Student: What is the target, and where does the binder sit?

Tutor: It is ribosomal RNA small subunit methyltransferase E from Alphaproteobacteria. The site combines nonpolar and charged side chains on helices and neighbouring loops.

Student: The target sequence is MKLDYQFKTRVYNESFLDCNEEISLSVKQSHKLINVLRMKENDDIIIFNNISGEWGAKIKIKKSLIYAECIKKIRDVKKENGPSLIFSPLKQARSDWLIEKATECGVENLFPSLMTRTSVRTINIDRYRSNAIGAAEQTGRLSIPNIEPLRVYEEQIKICEKSNKTIIFCDELRMSPLIKEFNSNLNASDIAIVIGPEGGFDDKERDYVQTNIENLIECSLGPRIYRAETAALIALALFQ

The starting design, a 79-residue minibinder, is MSPSEVAERAIQIILRRDADDDRDEPRRELAELIRDDDVSPLERALLIVGLLLLDADDEEVYEEIAERFAEIAGAADES

A model of the two together, with the target as the first chain:
């Protein structure tokens, strides 16, 4: 199926979607569709969510709000079954880019984490979610990644370990070749990739995983030091 | 598709960033391929690195990512 030929405006909506259901869109979504995209009564859109799948729908415009009538299911619900990413928060523009690209790359769970050298120590989780939704709308992804609250580094790792994930600790000081790590036969859904802030991990953070984590793989992303968001996406690529 | 075909397809998509100055359509196409159930993990890695190449504006970062793409593509052909 060539989604780009059939692809019209895609809108994420958490309502239950079924044949003959009329779904109200938010004020913000309605404004975008009517005033920016200049859509008209009975134009086609696609509505989707993690529960009901992807649906073709006709719009109705009532007092500047859009109501979508679901006509036909296009695709069933599909989980990404992708990796988890433990990462240090970034300044807004870089954070927007990271969340957008990680979503495009199939990330399942996002774990924003406070590390010793984390420079940005708060997050806007609603903005993370907006960026993930936007990426899914633009790229045909059927699910929104789960976004965890901001927690201390060790807490996020413990959560992933309790979920039986293998911890992929990406430290710039590792000498192992990435191709060797790529051959591990791990399913993406069974891993949590840990990317530090640009200042790197401190010795306590390294000692913690080496001492306390049973299913640990330490890896290098290559000889060059990358920006944190680039490192995260390279790691997502290598451990698919 | 074979790994060679995936690498070729990714290269053609990436080259359009230079020709058209429009990255939205190539980005959607790569993302679609990444989600294809028929691609292997190695092929998916190629496509994801391709997506990074598409969005890389810094020449040194682009060159580094391109080297990783070539290494992965070479490994795919050998397997």
């Amino acid at each position: 199926m060539k989604l780009d030929y059939q692809f019209k405006t895609r809108v994420y909506n958490e309502s239950f979607l079924d044949c003959n259901e009329e779904i109200s869109l938010s004020v913000k979504q309605s404004h975008k569709l009517i005033n920016v995209l200049r859509m008209k009564e009975n134009d086609d859109i696609i509505i989707f969510n993690n529960i009901s799948g992807e649906w073709g729908a006709k719009i109705k415009i009532k007092k500047s709000l859009i109501y979508a009538e679901c006509i036909k299911k296009i695709r069933d619900v599909k989980k990404e079954n992708g990796p988890s990413l433990i990462f240090s928060p970034l300044k807004q523009a870089r954070s927007d880019w990271l969340i957008e690209k990680a979503t495009e790359c199939g990330v399942e769970n996002l774990f924003p984490s406070l590390m010793t050298r984390t420079s940005v120590r708060t997050i806007n989780i609603d903005r993370y979610r907006s960026n993930a939704i936007g990426a899914a709308e633009q790229t045909g992804r059927l699910s929104i990644p789960n976004i965890e609250p901001l927690r201390v580094y060790e807490e996020q790792i413990k959560i992933c370990e309790k979920s039986n994930k293998t911890i992929i600790f990406c430290d710039e000081l590792r000498m192992s070749p990435l191709i060797k790590e790529f051959n591990s036969n791990l399913n993406a859904s069974d891993i949590a990739i840990v990317i530090g802030p640009e200042g790197g991990f401190d010795d306590k953070e390294r000692d913690y995983v080496q001492t306390n984590i049973e299913n640990l793989i330490e890896c290098s992303l290559g000889p060059r030091i990358y920006r944190a968001e680039t490192a995260a996406l390279i790691a997502l690529a290598l451990f698919q | 598709m074979s790994p060679s075909e995936v690498a070729e397809r990714a290269i053609q998509i990436i080259l359009r960033r230079d020709a058209d100055d429009d990255r939205d359509e190539p980005r959607r196409e790569l993302a679609e391929l990444i989600r294809d159930d028929d691609v292997s993990p190695l092929e998916r890695a190629l496509l994801i690195v391709g997506l990074l190449l598409l969005d890389a504006d810094d020449e040194e970062v682009y060159e580094e990512i391109a080297e990783r793409f070539a290494e992965i593509a070479g490994a795919a052909d050998e397997s």

Tutor: Every structure and outcome here is computed, with no measured affinity behind it. Edited residues are always the binder's.

Student: The first trial makes E32V and D55A. E32 has no steady contact, while D55 forms a salt bridge with target K101, near the like-charged E104. Does the predicted hold change?

Tutor: Yes, it loosens, and no reliable pose emerges. Alanine cannot pair with lysine, which may matter, but the two edits cannot be separated.

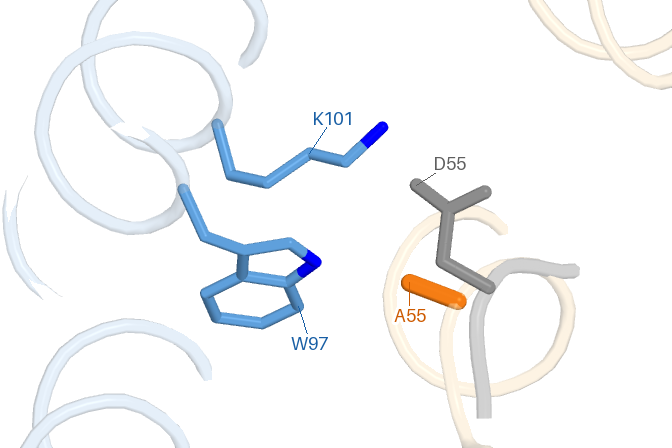
D55A beside target W97 and K101, with the old side chain gray, the new one orange and target residues blue. Only one of the repeated predictions is pictured each time, with dashes for its possible hydrogen bonds; the text goes by what most predictions agree on, which may be fewer bonds.

Student: A45 rests on target F182, and R68 grazes target L221 and Y226. Can A45E with R68Q out-bind the running best?

Tutor: No, it is predicted to fall short, with its placement uncertain. A charge beside the nonpolar F182 ring is a plausible cost.

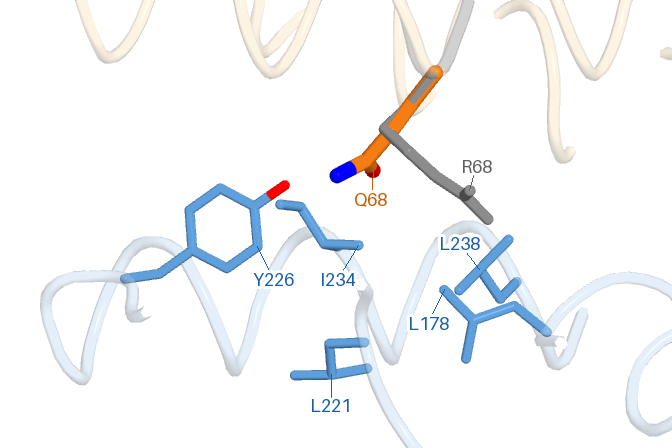
R68Q overlaid on the earlier pose, near target L221, Y226 and I234.

Student: Do R28L and D37Y, replacing residues with no steady contact, give the target a stronger partner?

Tutor: No, a weaker one in the model, with no dependable pose. The contacts don't explain it.

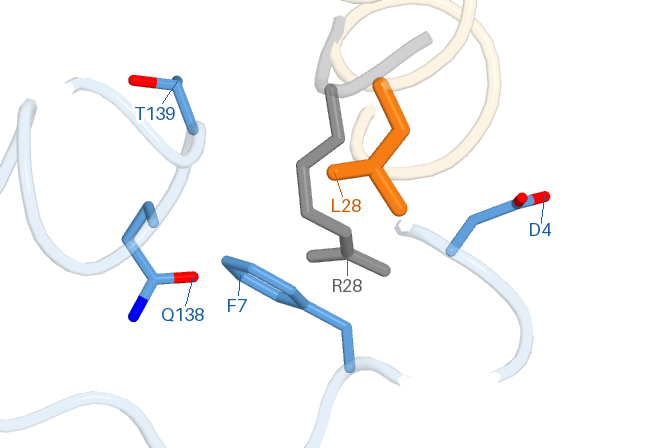
R28L overlaid on the earlier pose, near target F7, Q138 and T139.

Student: E25 has no regular partner, and R27 lies near target K101, another positive charge. Do E25A and R27H weaken binding?

Tutor: Yes, they are predicted to, and the pose is uncertain. Easing that apparent repulsion is not enough in this pairing.

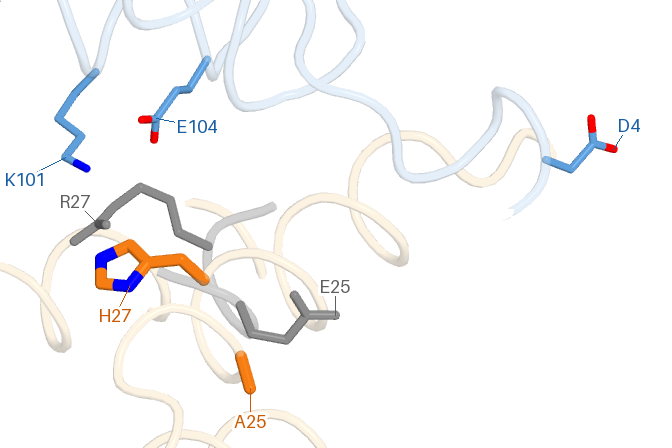
R27H and E25A with target D4, K101 and E104.

Student: R35 hydrogen-bonds to the backbone of target T139, and I65 brushes target T230 and I234. With R35Y and I65H, is the hold any different?

Tutor: Yes, the modelled hold slips, leaving no trustworthy pose. Losing the hydrogen bond or bringing a polar ring near I234 could be responsible.

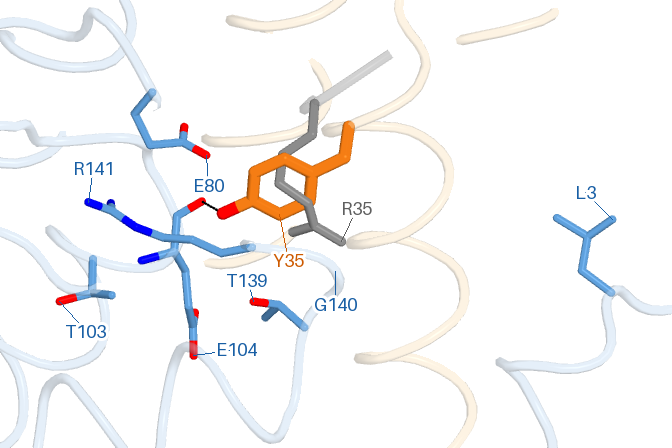
R35Y with target E104, T139 and R141.

Student: Can R27Y with D55L, changing both residues near target K101, beat the running best?

Tutor: No, it falls short in the prediction and finds no clear position. Leucine could touch the lysine's carbon chain but cannot replace the salt bridge.

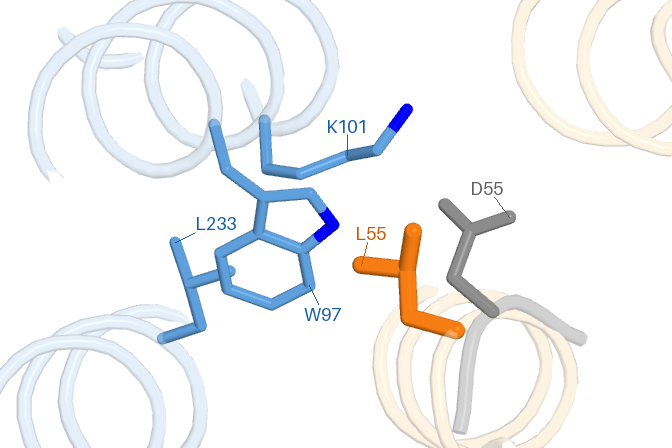
D55L overlaid on the earlier pose, near target W97, K101 and L233.

Student: R35 has its bond to target T139, and R44 just reaches target Q240. Do R35S and R44S make a stronger partner?

Tutor: No, a weaker one is expected, again without a settled pose. Serine may be too short to reach either partner.

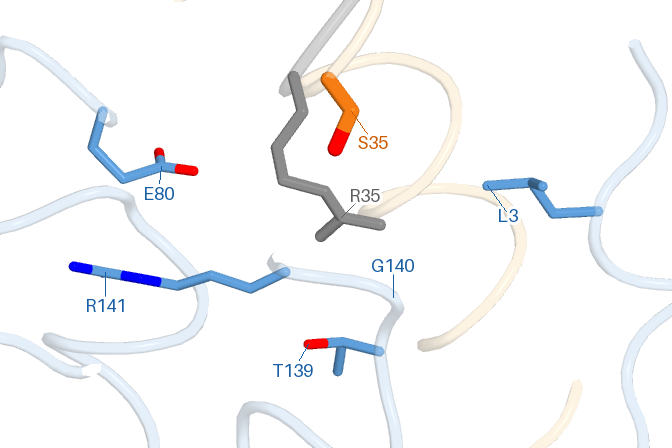
R35S overlaid on the earlier pose, near target T139, G140 and R141.

Student: Do R28Y and D37I, at those positions without steady contacts, weaken binding?

Tutor: Yes, by the prediction, and the placement is unclear. Both trials here trade charges for greasier side chains, but no contact accounts for the loss.

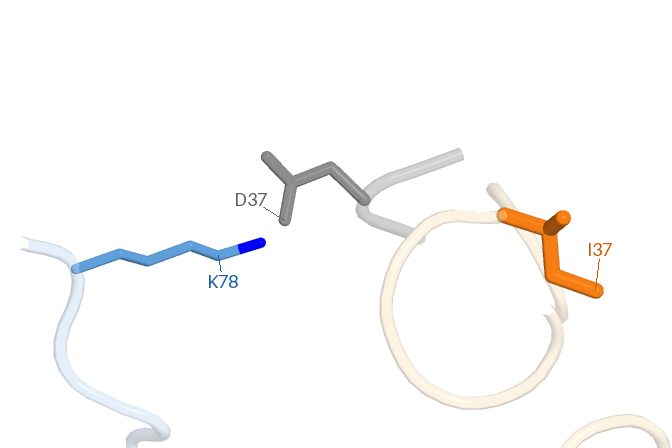
D37I overlaid on the earlier pose, near target K78.

Student: With R27L and D55E, again replacing the neighbours of target K101, does the hold change?

Tutor: Yes, it is computed to weaken, with no convincing pose. Glutamate keeps the charge, so either aspartate's shorter reach matters or losing R27 is costly.

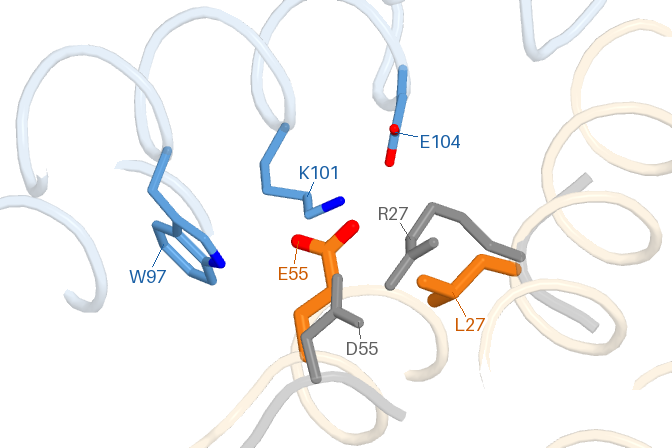
D55E and R27L overlaid on the earlier pose, near target W97, K101 and E104.

Student: E32 lacks a steady partner, while E64 lies against target R224 and Y226. Can E32W with E64L out-bind the running best?

Tutor: No, it is predicted to fall short, and its pose is unresolved. Removing an acid beside the target's arginine may contribute.

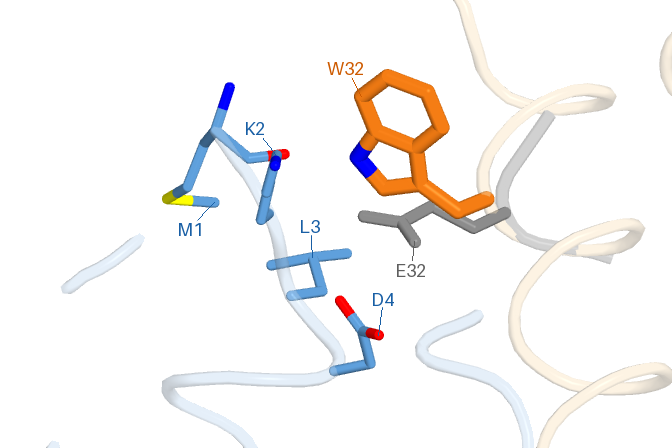
E32W overlaid on the earlier pose, near target K2, L3 and D4.

Student: A19 and D57 sit in binder loops without steady contacts. Do A19N and D57P make a stronger partner?

Tutor: Yes, a stronger one in the model, and it becomes the running best. N19 stays out of contact, but P57 packs on target W97. Binder V49, V61 and E64 also gain contacts with target I234, R227 and the Y226 backbone, respectively. Proline plausibly stiffens the loop while offering tryptophan a nonpolar ring, though its share is not isolated.

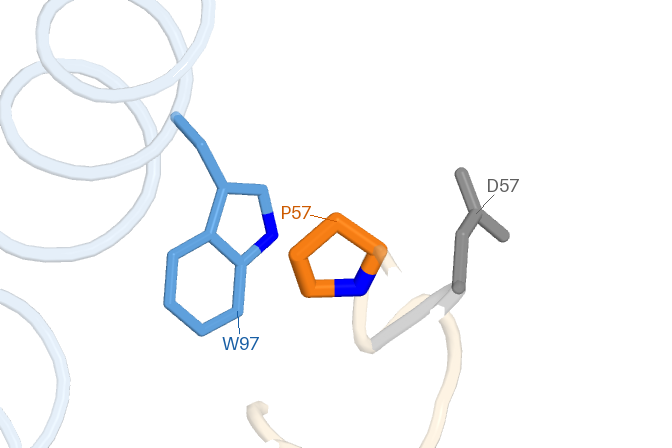
D57P beside target W97, with the old binder overlaid on the new pose.

Student: Now E67 packs and forms a salt bridge with target R224, while R68 hydrogen-bonds to the target's L221 backbone and touches I234. Do E67I and R68A weaken binding?

Tutor: No, they greatly strengthen predicted binding, and both carry forward. I67 still lies against R224 and A68 against I234, although those polar bonds disappear, as do some contacts of binder V49 and E64. The contacts alone don't explain the gain; perhaps alanine lets the helix seat more comfortably.

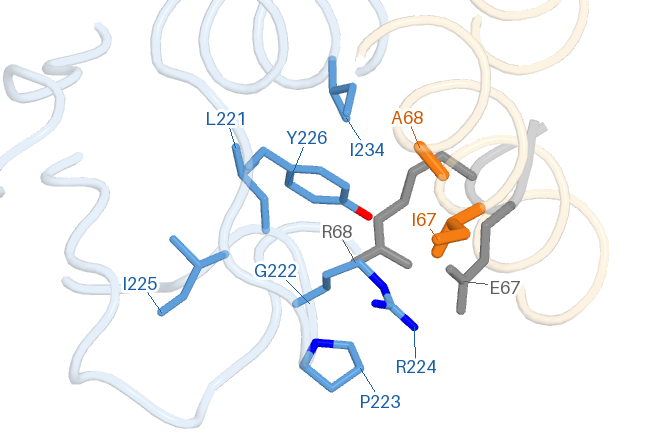
R68A and E67I with target L221, R224, Y226 and I234.

Student: D58 now forms a salt bridge with target R227, and A68 touches target I234. Do D58S and A68H alter the hold?

Tutor: Yes, the predicted hold drops sharply. S58 has no steady contact, H68 still meets I234, and the pose shifts, costing binder E60 and E64 contacts with R227. The lost charge, the added bulk or both may be to blame.

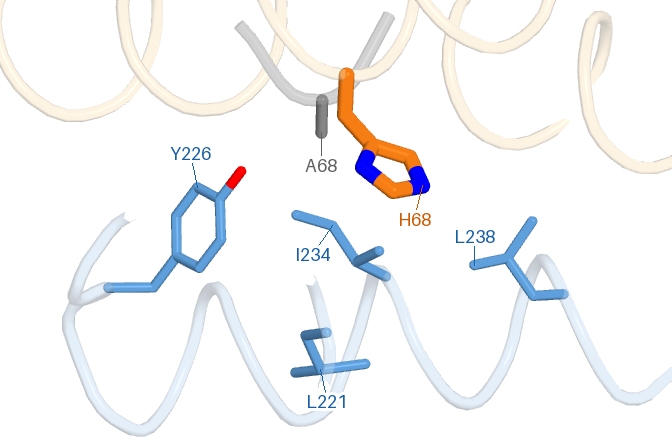
A68H with target L221, Y226, I234 and L238.

Student: P41 grazes target F182. D55 has its salt bridge to target K101 and a backbone hydrogen bond to target W97. Can P41I with D55Y beat the running best?

Tutor: No, it is predicted to fall far short. I41 only skims F182 and L238. Y55 keeps the backbone bond and the packing on K101 but loses the salt bridge, which may outweigh any relief from repulsion by target E104.

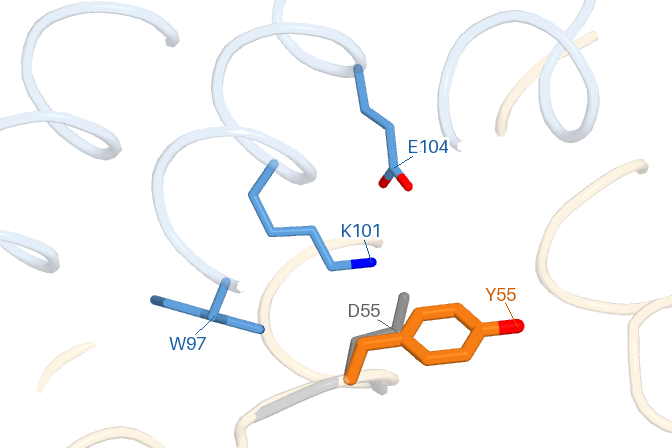
D55Y with target W97, K101 and E104.

Student: L42 rests on target F182. E64 packs on target Y226, R227 and T230, hydrogen-bonding to T230 and the R227 backbone. Do L42M and E64I make a stronger partner?

Tutor: No, a far weaker one in the model. M42 loses F182, and I64 packs on I225, Y226 and T230 without hydrogen bonds. Binder V61 and I65 also leave target W97. As with leucine earlier, a nonpolar residue at 64 probably leaves polar partners unsatisfied.

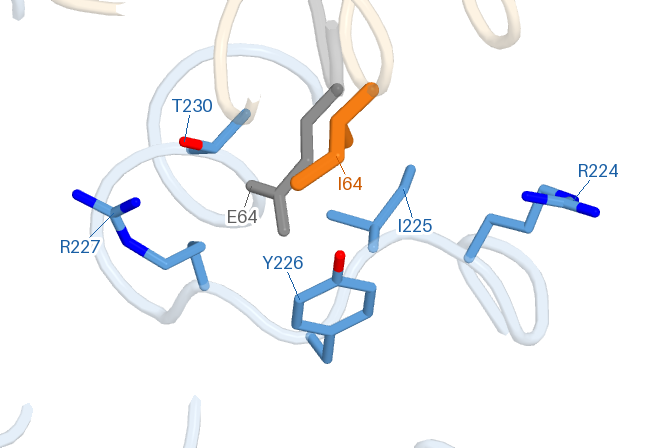
E64I with target I225, Y226, R227 and T230.

Student: D20 has no steady contact, and V61 packs on target W97 and R227. Do D20G and V61I weaken binding?

Tutor: No, they are predicted to strengthen it, giving a new running best. G20 stays out of contact, while I61 keeps both partners and reaches target E229. Binder E64 gains a salt bridge to target R224, and binder I72 meets target I179. The extra carbon may fill the space better, though G20 could contribute.

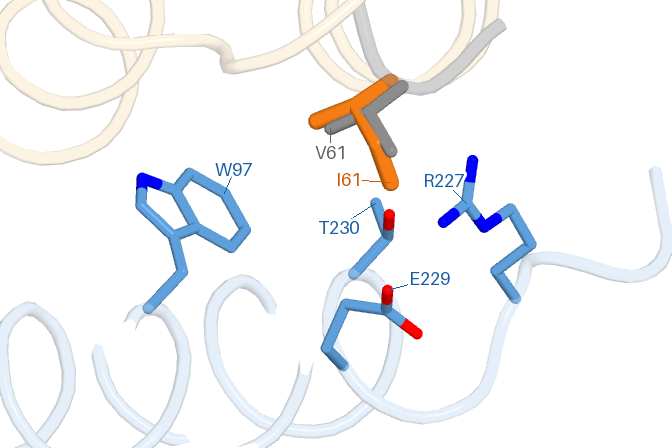
V61I with target W97, R227, E229 and T230.

Student: I67 lies against target R224, and D77 has no steady partner. With I67D and D77R, is the hold different?

Tutor: Not really; it is predicted to be about the same, so the running best stays. R77 makes no steady contact. D67 packs on R224 and gains a salt bridge, but binder E64 loses its own, and I72 leaves target I179. The arginine seems simply to change partners.

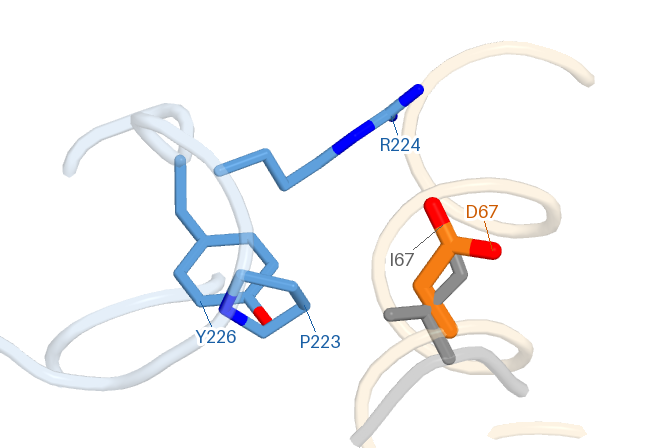
I67D with target P223, R224 and Y226.

Student: I48 packs on target A237 and Q240, and L52 on target K101 and L233. Can I48M with L52F out-bind the running best?

Tutor: No, it falls short in the prediction. Both reach target C105, and F52 adds W97, but the pose shifts. Binder R27 gains salt bridges to target E100 and E104, while D55 loses its packing on K101 and E64 its bridge to R224. The larger ring may displace the helix despite the added contacts.

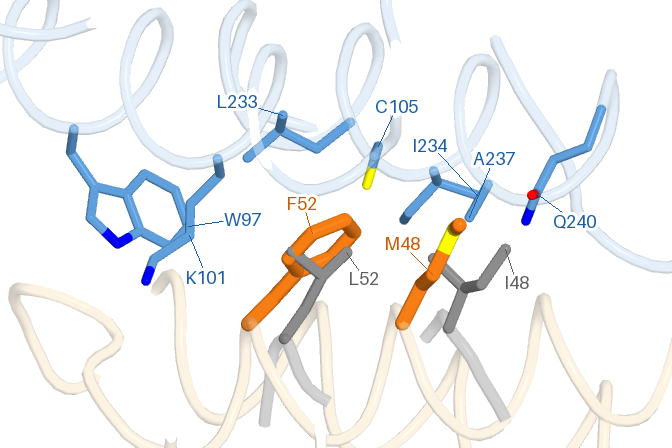
L52F and I48M with target W97, K101, C105, L233 and A237.

Student: Which design is best overall?

Tutor: The one carrying A19N, D20G, D57P, V61I, E67I and R68A. It is predicted to bind far better than the start, with a confidently modelled interface.

Its sequence is MSPSEVAERAIQIILRRDNGDDRDEPRRELAELIRDDDVSPLERALLIVGLLLLDAPDEEIYEEIAIAFAEIAGAADES

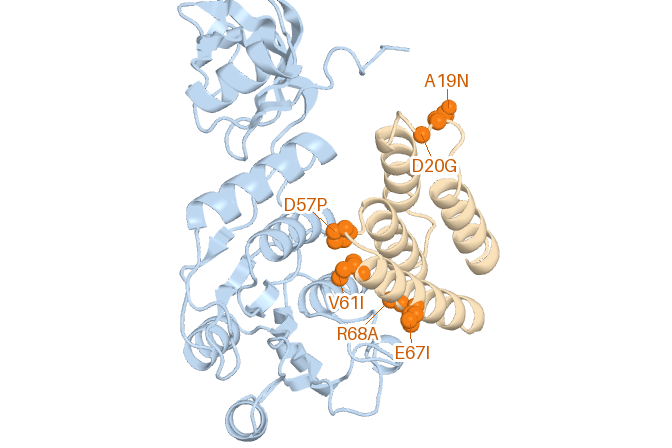
The final complex, with the target pale blue, the binder pale orange and side chains that differ from the start as orange spheres.

Student: So what does this target want from a binder?

Tutor: Every trial pairs edits, so single positions remain inferences. The predictions favor nonpolar binder residues P57, I61 and I65 around target W97, with P41 and L42 on target F182. Binder A45, I48, L52, a small A68 and I72 cover the target stretch from L233 to Q240.

They also favor acids facing the target's positive charges: D55 for K101, D58 and E60 for R227, and E64 for R224, with its hydrogen bonds to T230 and the R227 backbone. Position 67 appears to accept isoleucine or aspartate. They weigh against replacing D55, making 64 nonpolar, adding bulk at 52 or 68, and swapping charges for greasy residues at 28, 32 and 37.